User: The target is an HTH gntR-type domain-containing protein from Actinomycetes.

Target sequence: MAGTRSPPTVSVMTIDREGPVPPYRQIAENLRARIANGTIPPGRRIPSLVALEAEFGVARDTLRKAVKVLKDEGLVETVTGMGVYVVDNHSEDQAGSGMV

Starting minibinder: SLARRRRKLRAIERLFREVMRMIRDPGVSRVEKEHAADALYELVEDLFAPDGDYAEARRIIKKNEKLIKAEFERVARQ

Predicted structure:
């Protein structure tokens, strides 16, 4: 009877588990934004799966799907033995990319 | 072919052993160990995805994850 609303999802991450957008796409969008705004700079690693699992509270397979979306978009690539890195194609073609 | 499959599995085993060695090395940070494990999982995906062998890739990844998690836990007791 009491169809209460609980808006507790204003925390650091907002994964909507009940909407039509799968969690892995929401995670991919979040990471894409961090790449776009420089939080994860070109040539740097994205957070580890362990760290992402702690951050988002989702299964490892969901996180790998999110990473695959970014790989398919050309935003990240795997360096064998080292991790998943933001693609560095903003070298000296972009003003200020390597200055700060 | 069986030869190509064997090469894929050897590459994965080699990197897996390297990851395990890193986990056991107190001179390697926890973060670097985690990233090395992530790169191993991505290698498995990359080697099997072109052939559509997603079920096998997932099985190998889950096996390696289990062993890697166990090793992290074992080392943490020391």
């Amino acid at each position: 009877m009491a169809g209460t609303r609980s808006p507790p999802t204003v925390s650091v991450m907002t994964i909507d588990r009940e909407g039509p957008v799968p969690p892995y796409r929401q995670i991919a969008e979040n990471l894409r934004a961090r790449i776009a705004n420089g939080t994860i700079p070109p040539g740097r690693r994205i957070p580890s799966l362990v760290a992402l699992e702690a951050e988002f509270g989702v299964a490892r397979d969901t996180l790998r799907k999110a990473v695959k979306v970014l790989k398919d978009e050309g935003l990240v690539e795997t360096v064998t033995g080292m991790g998943v890195y933001v693609v560095d194609n903003h070298s000296e073609d972009q003003a200020g990319s390597g200055m700060v | 072919s069986l030869a190509r499959r064997r090469r894929k599995l050897r590459a994965i085993e080699r990197l897996f052993r390297e990851v395990m060695r890193m986990i056991r090395d107190p001179g390697v940070s926890r973060v670097e160990k985690e990233h090395a494990a992530d790169a191993l999982y991505e290698l498995v995906e990359d080697l099997f995805a072109p052939d559509g062998d997603y079920a096998e890739a997932r099985r190998i990844i889950k096996k390696n994850e289990k062993l890697i998690k166990a090793e992290f836990e074992r080392v943490a007791r020391q």

Reply: All structures and outcomes here are computed predictions, untested by experiment.

User: Would D38L/Y41D/K62Y in the binder disrupt binding?

Reply: Yes, predicted binding is severely disrupted. Binder Asp38 hydrogen-bonds to the backbone of target Leu49, Tyr41 rests against that leucine, and Lys62 pairs with target Asp61. The mutant has no reliable placement on the target. Leucine cannot replace the aspartate's hydrogen bond, but any of the swaps could be responsible.

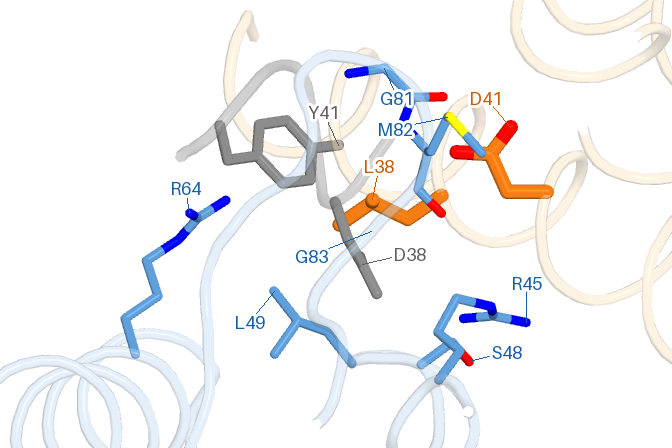
D38L and Y41D near target Ser48, Leu49 and Arg64, with old side chains gray, new ones orange and target residues blue. In every panel, a dashed line is a polar contact in that particular model; only those that persist from model to model count as bonds in the text.

User: Does E65V bring stronger binding than the parent sequence?

Reply: No, modelled binding weakens sharply. Glu65, on the binder's third helix, forms salt bridges with target Arg60 and Arg64. Valine is short and neutral, so it probably leaves those positive charges unanswered.

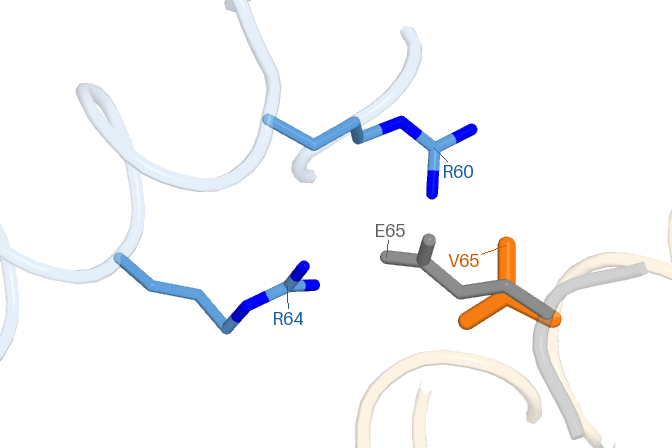
E65V overlaid on the parent's pose, with target Arg60 and Arg64.

User: What is the expected affinity change for A36I?

Reply: A large predicted decrease. Ala36, on the binder's second helix, only grazes target Gly81 and Met82. Such light contact explains little, though a branched isoleucine may not fit so near the target's loop.

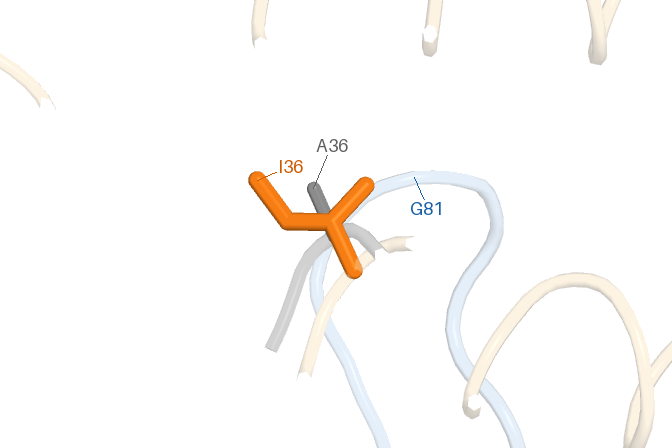
A36I beside target Gly81.

User: Is E34W predicted to strengthen or weaken binding?

Reply: It is predicted to weaken it greatly. Binder Glu34 hydrogen-bonds to target Ser48 and lies against Val50. Tryptophan cannot accept that bond as a carboxylate does, and its bulk may be hard to accommodate.

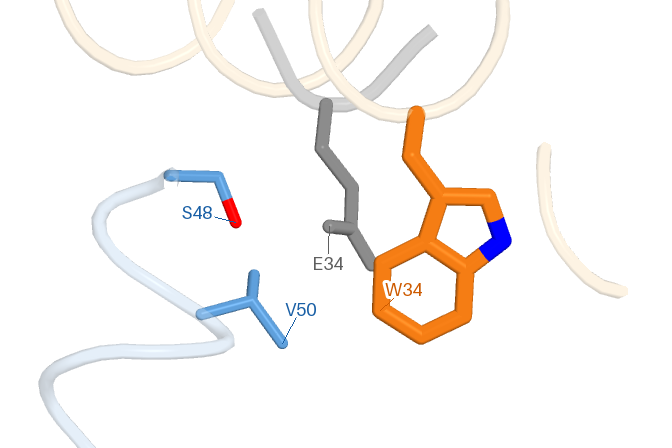
E34W with target Ser48 and Val50.

User: Would E34F/H35N/R58Q disrupt binding?

Reply: Yes, predicted binding falls steeply. In the parent sequence, Glu34 bonds to target Ser48, His35 nestles against target Arg45, Pro47 and Ser48, and Arg58 pairs with target Asp61. The mutant's position is uncertain, and the effects of its swaps cannot be separated.

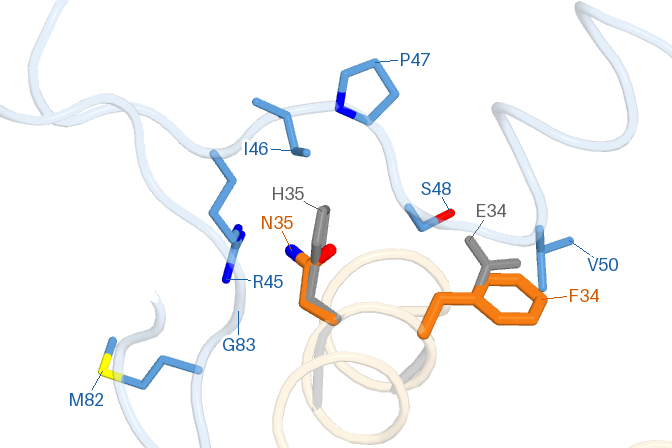
H35N and E34F overlaid on the parent's pose, near target Arg45, Pro47, Ser48 and Val50.

User: Does R58H give stronger binding than the parent sequence?

Reply: Yes, stronger binding is predicted, and this mutant becomes the parent sequence. The salt bridge from binder Arg58 to target Asp61 gives way to a faint histidine contact, which hardly explains the gain. Elsewhere, binder Ala39 now meets target Gly83, and binder Glu65 settles against target Arg60. The shorter side chain may let the helices seat better.

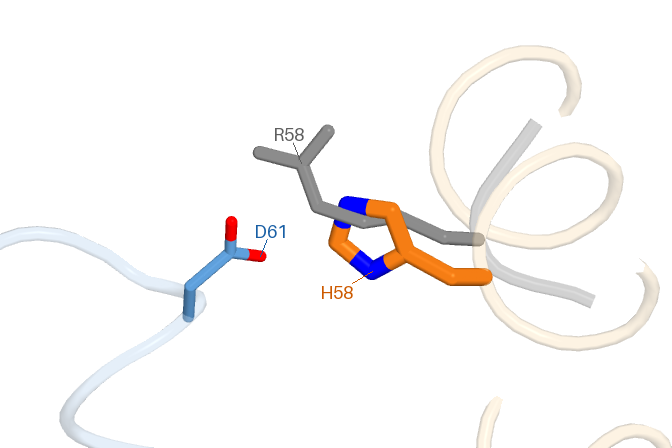
R58H beside target Asp61.

User: What affinity change is expected for E32W?

Reply: A steep computed drop. Binder Glu32 makes a salt bridge with target Arg45. Tryptophan removes the charge and adds a large ring, either of which could explain why no dependable bound arrangement emerges.

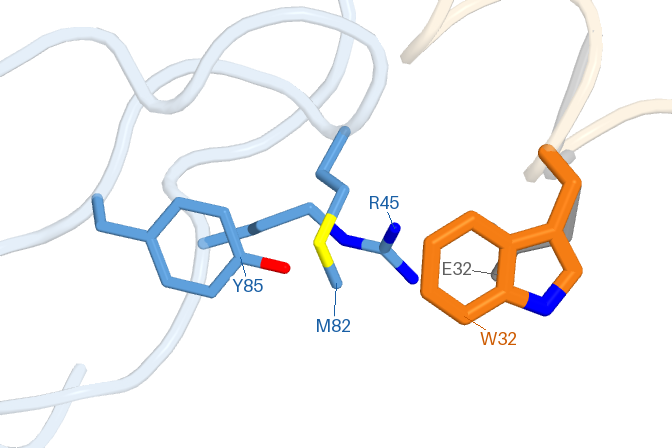
E32W overlaid on the parent's pose, with target Arg45, Met82 and Tyr85.

User: Is E65H predicted to strengthen or weaken binding?

Reply: Predicted binding is much weaker. Binder Glu65 lies along target Arg60 and pairs with it and Arg64. Histidine is polar but mostly neutral, suggesting that polarity alone does not satisfy these arginines.

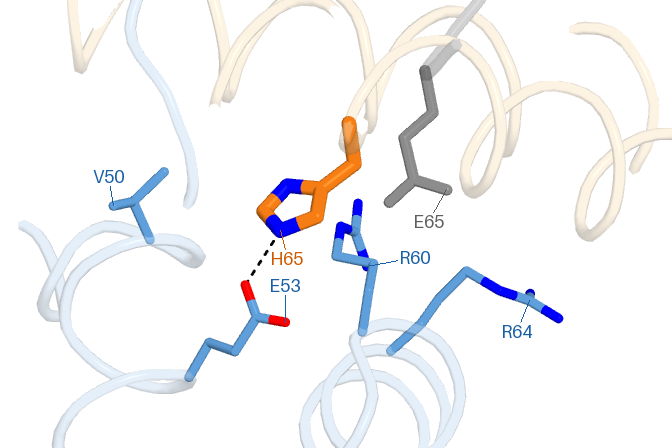
E65H with target Val50, Glu53, Arg60 and Arg64.

User: Would D38F disrupt binding?

Reply: Yes, severe disruption is predicted. Binder Asp38 fits against target Ser48 and Leu49 and bonds to the latter's backbone. A phenylalanine ring cannot make that hydrogen bond and may also crowd the site.

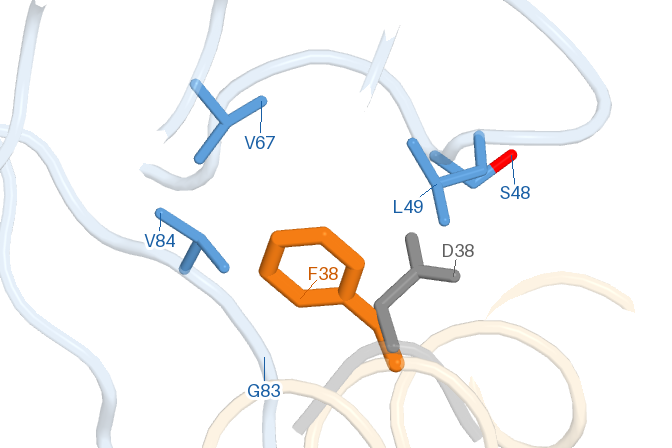
D38F overlaid on the parent's pose, near target Ser48, Leu49 and Val84.

User: Does E65W bring stronger binding than the parent sequence?

Reply: No, computed binding is far weaker. Tryptophan can in principle stack against arginine, but here that apparently cannot replace binder Glu65's salt bridges to target Arg60 and Arg64.

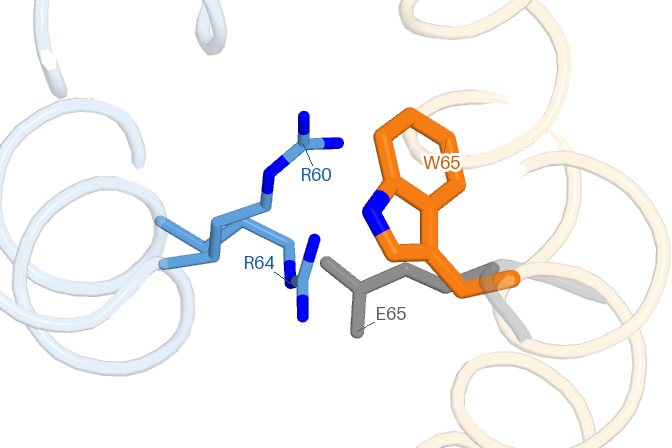
E65W overlaid on the parent's pose, with target Arg60 and Arg64.

User: What is the expected affinity change for E34Q/A36E/I61L?

Reply: A large decrease is expected. Binder Glu34 bonds to target Ser48, Ala36 skims target Gly81, and Ile61 leans on target Arg64. Enlarging Ala36 may cause crowding, as suspected for A36I, but the more conservative swaps could contribute too.

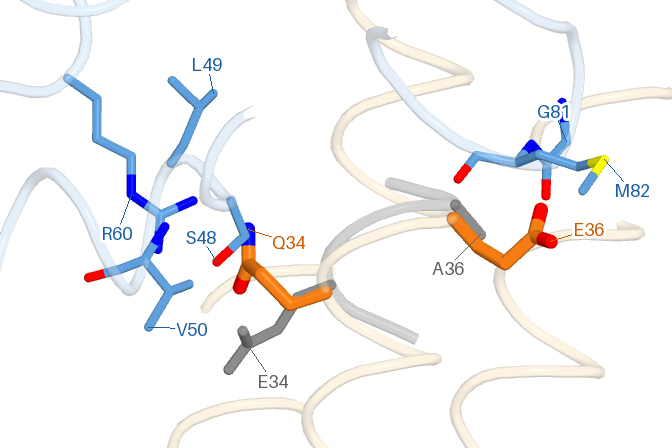
E34Q and A36E overlaid on the parent's pose, near target Ser48, Val50, Gly81 and Met82.

User: Is E65L predicted to strengthen or weaken binding?

Reply: It is predicted to weaken it sharply. Leucine is close in size to binder Glu65 but cannot form salt bridges with target Arg60 and Arg64. Together with valine, histidine and tryptophan, it points to negative charge as the missing property.

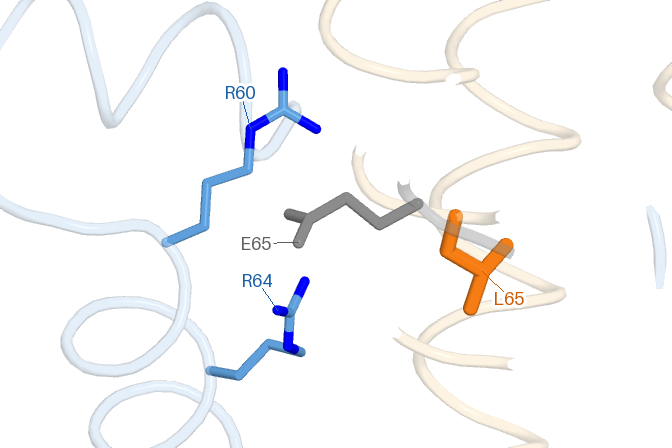
E65L overlaid on the parent's pose, with target Arg60 and Arg64.

User: Would D38A disrupt binding?

Reply: Yes, modelled binding suffers heavily. Alanine removes the carboxylate that binder Asp38 offers to the backbone of target Leu49. Since small alanine and large phenylalanine both fare poorly, the lost hydrogen bond is a likelier shared cause than crowding.

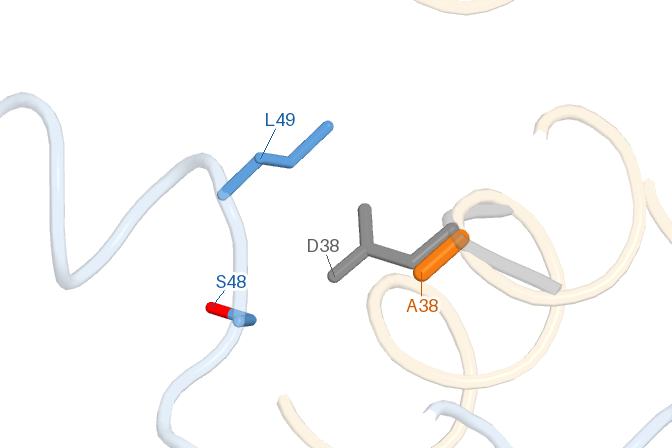
D38A overlaid on the parent's pose, with target Ser48 and Leu49.

User: Does H35E/A39N/E65K give stronger binding than the parent sequence?

Reply: No, predicted binding is far weaker. Binder His35 contacts target Arg45, Pro47 and Ser48, while binder Ala39 sits against target Gly81 and Gly83, where room may be scarce. Replacing binder Glu65 with lysine would also face target Arg60 and Arg64 with a like charge. Each swap is a plausible cause.

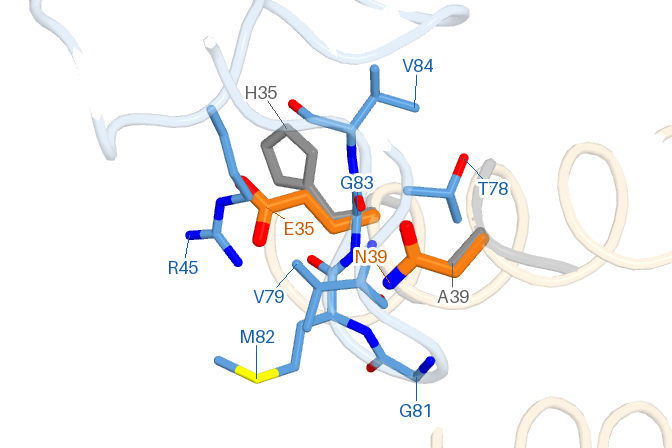
A39N and H35E overlaid on the parent's pose, near target Arg45, Gly81 and Gly83.

User: What affinity change is expected for H35E alone?

Reply: A large predicted loss. Glutamate might seem a natural partner for target Arg45, but binder His35 fits against that residue, Pro47 and Ser48 together. The ring's shape probably matters more than a possible charge pair.

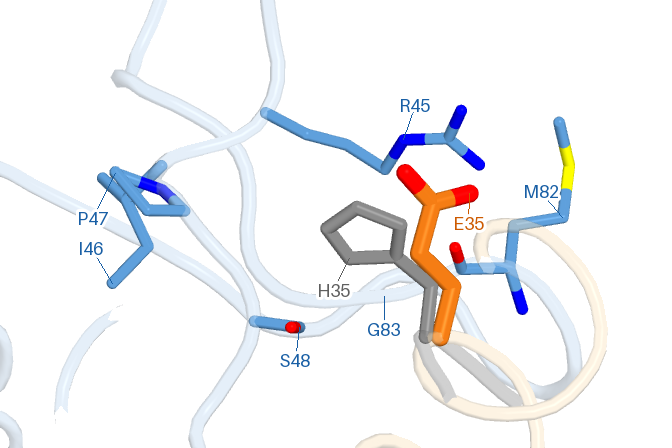
H35E overlaid on the parent's pose, near target Arg45, Pro47 and Ser48.

User: Is K69D predicted to strengthen or weaken binding?

Reply: It is predicted to strengthen it, so K69D joins R58H in the parent sequence. Binder Lys69 has no lasting contact with the target, whereas Asp69 forms a salt bridge with target Arg60. Adding an acid one helical turn from binder Glu65 seems to suit this basic patch, even though binder Tyr41 loses its contact with target Leu49.

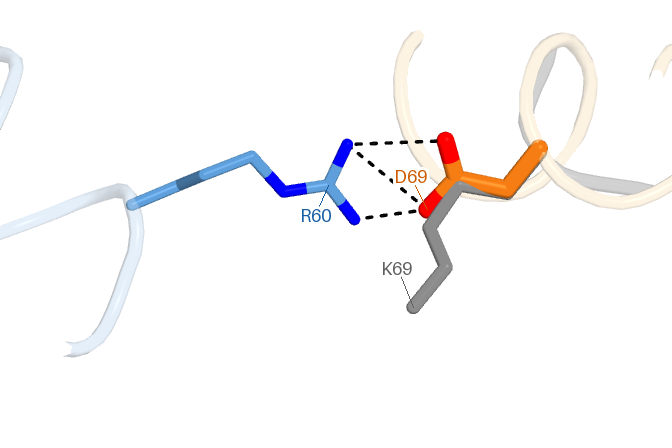
K69D beside target Arg60.

User: Would H35E/E42L/D69E disrupt binding?

Reply: Yes, computed binding is badly disrupted. Leucine cannot keep binder Glu42's salt bridge to target Lys71, and D69E lengthens the acid that pairs with target Arg60. H35E is already very damaging alone, so this mutant says little about the other swaps.

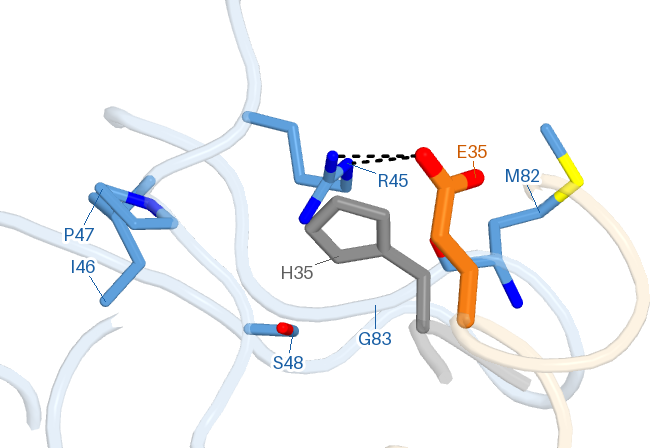
H35E near target Arg45, Pro47 and Ser48.

User: Does L15Q/E42S/K62H bring stronger binding than the parent sequence?

Reply: Yes, modelled binding is stronger, and all three swaps enter the parent sequence. Gln15, on the binder's first helix, touches target Thr80 as leucine does. Binder Ser42 trades glutamate's salt bridge with target Lys71 for hydrogen bonds to Lys71 and Thr78, including a backbone bond with the lysine. Nearby, binder Glu45 now pairs with that lysine, and binder Asp46 gains a hydrogen bond to target Thr78.

Binder His62 hydrogen-bonds to target Asp61 in place of lysine's salt bridge, and probably eases repulsion from target Arg64. The gain cannot be assigned to any single swap.

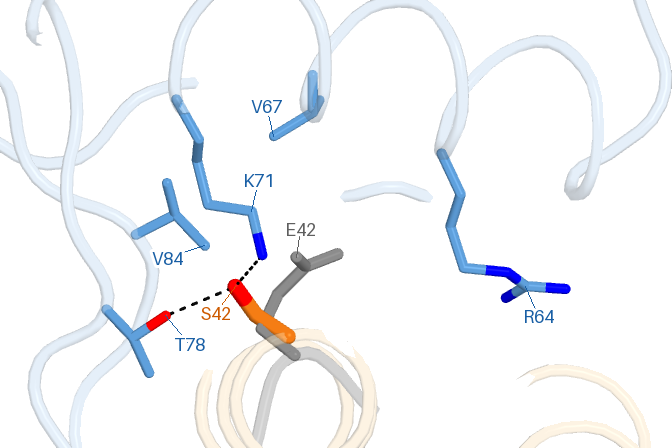
E42S near target Val67, Lys71 and Thr78.

User: What is the expected affinity change for L43F/D46I/D69L?

Reply: A large decrease is predicted. Binder Asp46 engages target Lys71 and Thr78, and binder Asp69 pairs with target Arg60; hydrophobic replacements cannot keep those polar bonds. Binder Leu43 only brushes target Thr78 and Thr80, where phenylalanine may fit poorly. With no trustworthy structure for the mutant, each swap's share is unclear.

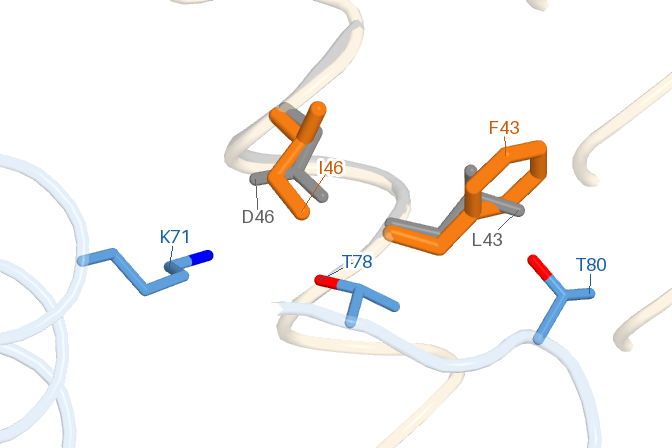
D46I and L43F overlaid on the parent's pose, with target Lys71, Thr78 and Thr80.

User: Which sequence comes out best overall?

Reply: The one carrying L15Q/E42S/R58H/K62H/K69D. It is predicted to bind far better than the starting design, with a confidently modelled interface.

Its sequence: SLARRRRKLRAIERQFREVMRMIRDPGVSRVEKEHAADALYSLVEDLFAPDGDYAEAHRIIHKNEKLIDAEFERVARQ

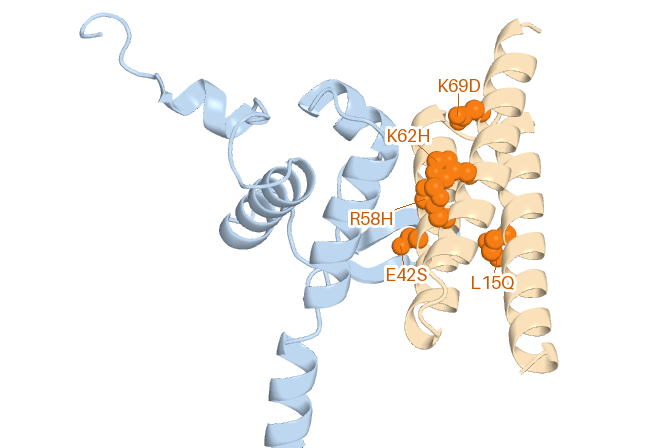
The whole final complex, with the target pale blue, the binder pale orange and side chains that differ from the start as orange spheres.

User: What does this target want from a binder?

Reply: The predictions favor acids facing the target's basic side chains. On the binder's third helix, that means Glu65 against target Arg60 and Arg64, supported by Asp69 at the former. Opposite target Asp61, they favor histidine over arginine at binder position 58. In the best design, His58 and His62 both hydrogen-bond to that aspartate, while Ile61 rests on target Arg64.

On the second helix, they favor Asp38 for the backbone of target Leu49, Glu34 for target Ser48, and the His35 ring for target Arg45, Pro47 and Ser48. Small residues seem to suit binder positions 36 and 39, beside target Gly81 and Gly83. Binder Ser42, Glu45 and Asp46 form a polar cluster around target Lys71 and Thr78, though no mutant isolates them or Ala39.

The predictions argue against removing the acid at binder position 38 or 65, placing tryptophan at 32 or 34, enlarging Ala36, or turning His35 into glutamate merely because an arginine is nearby.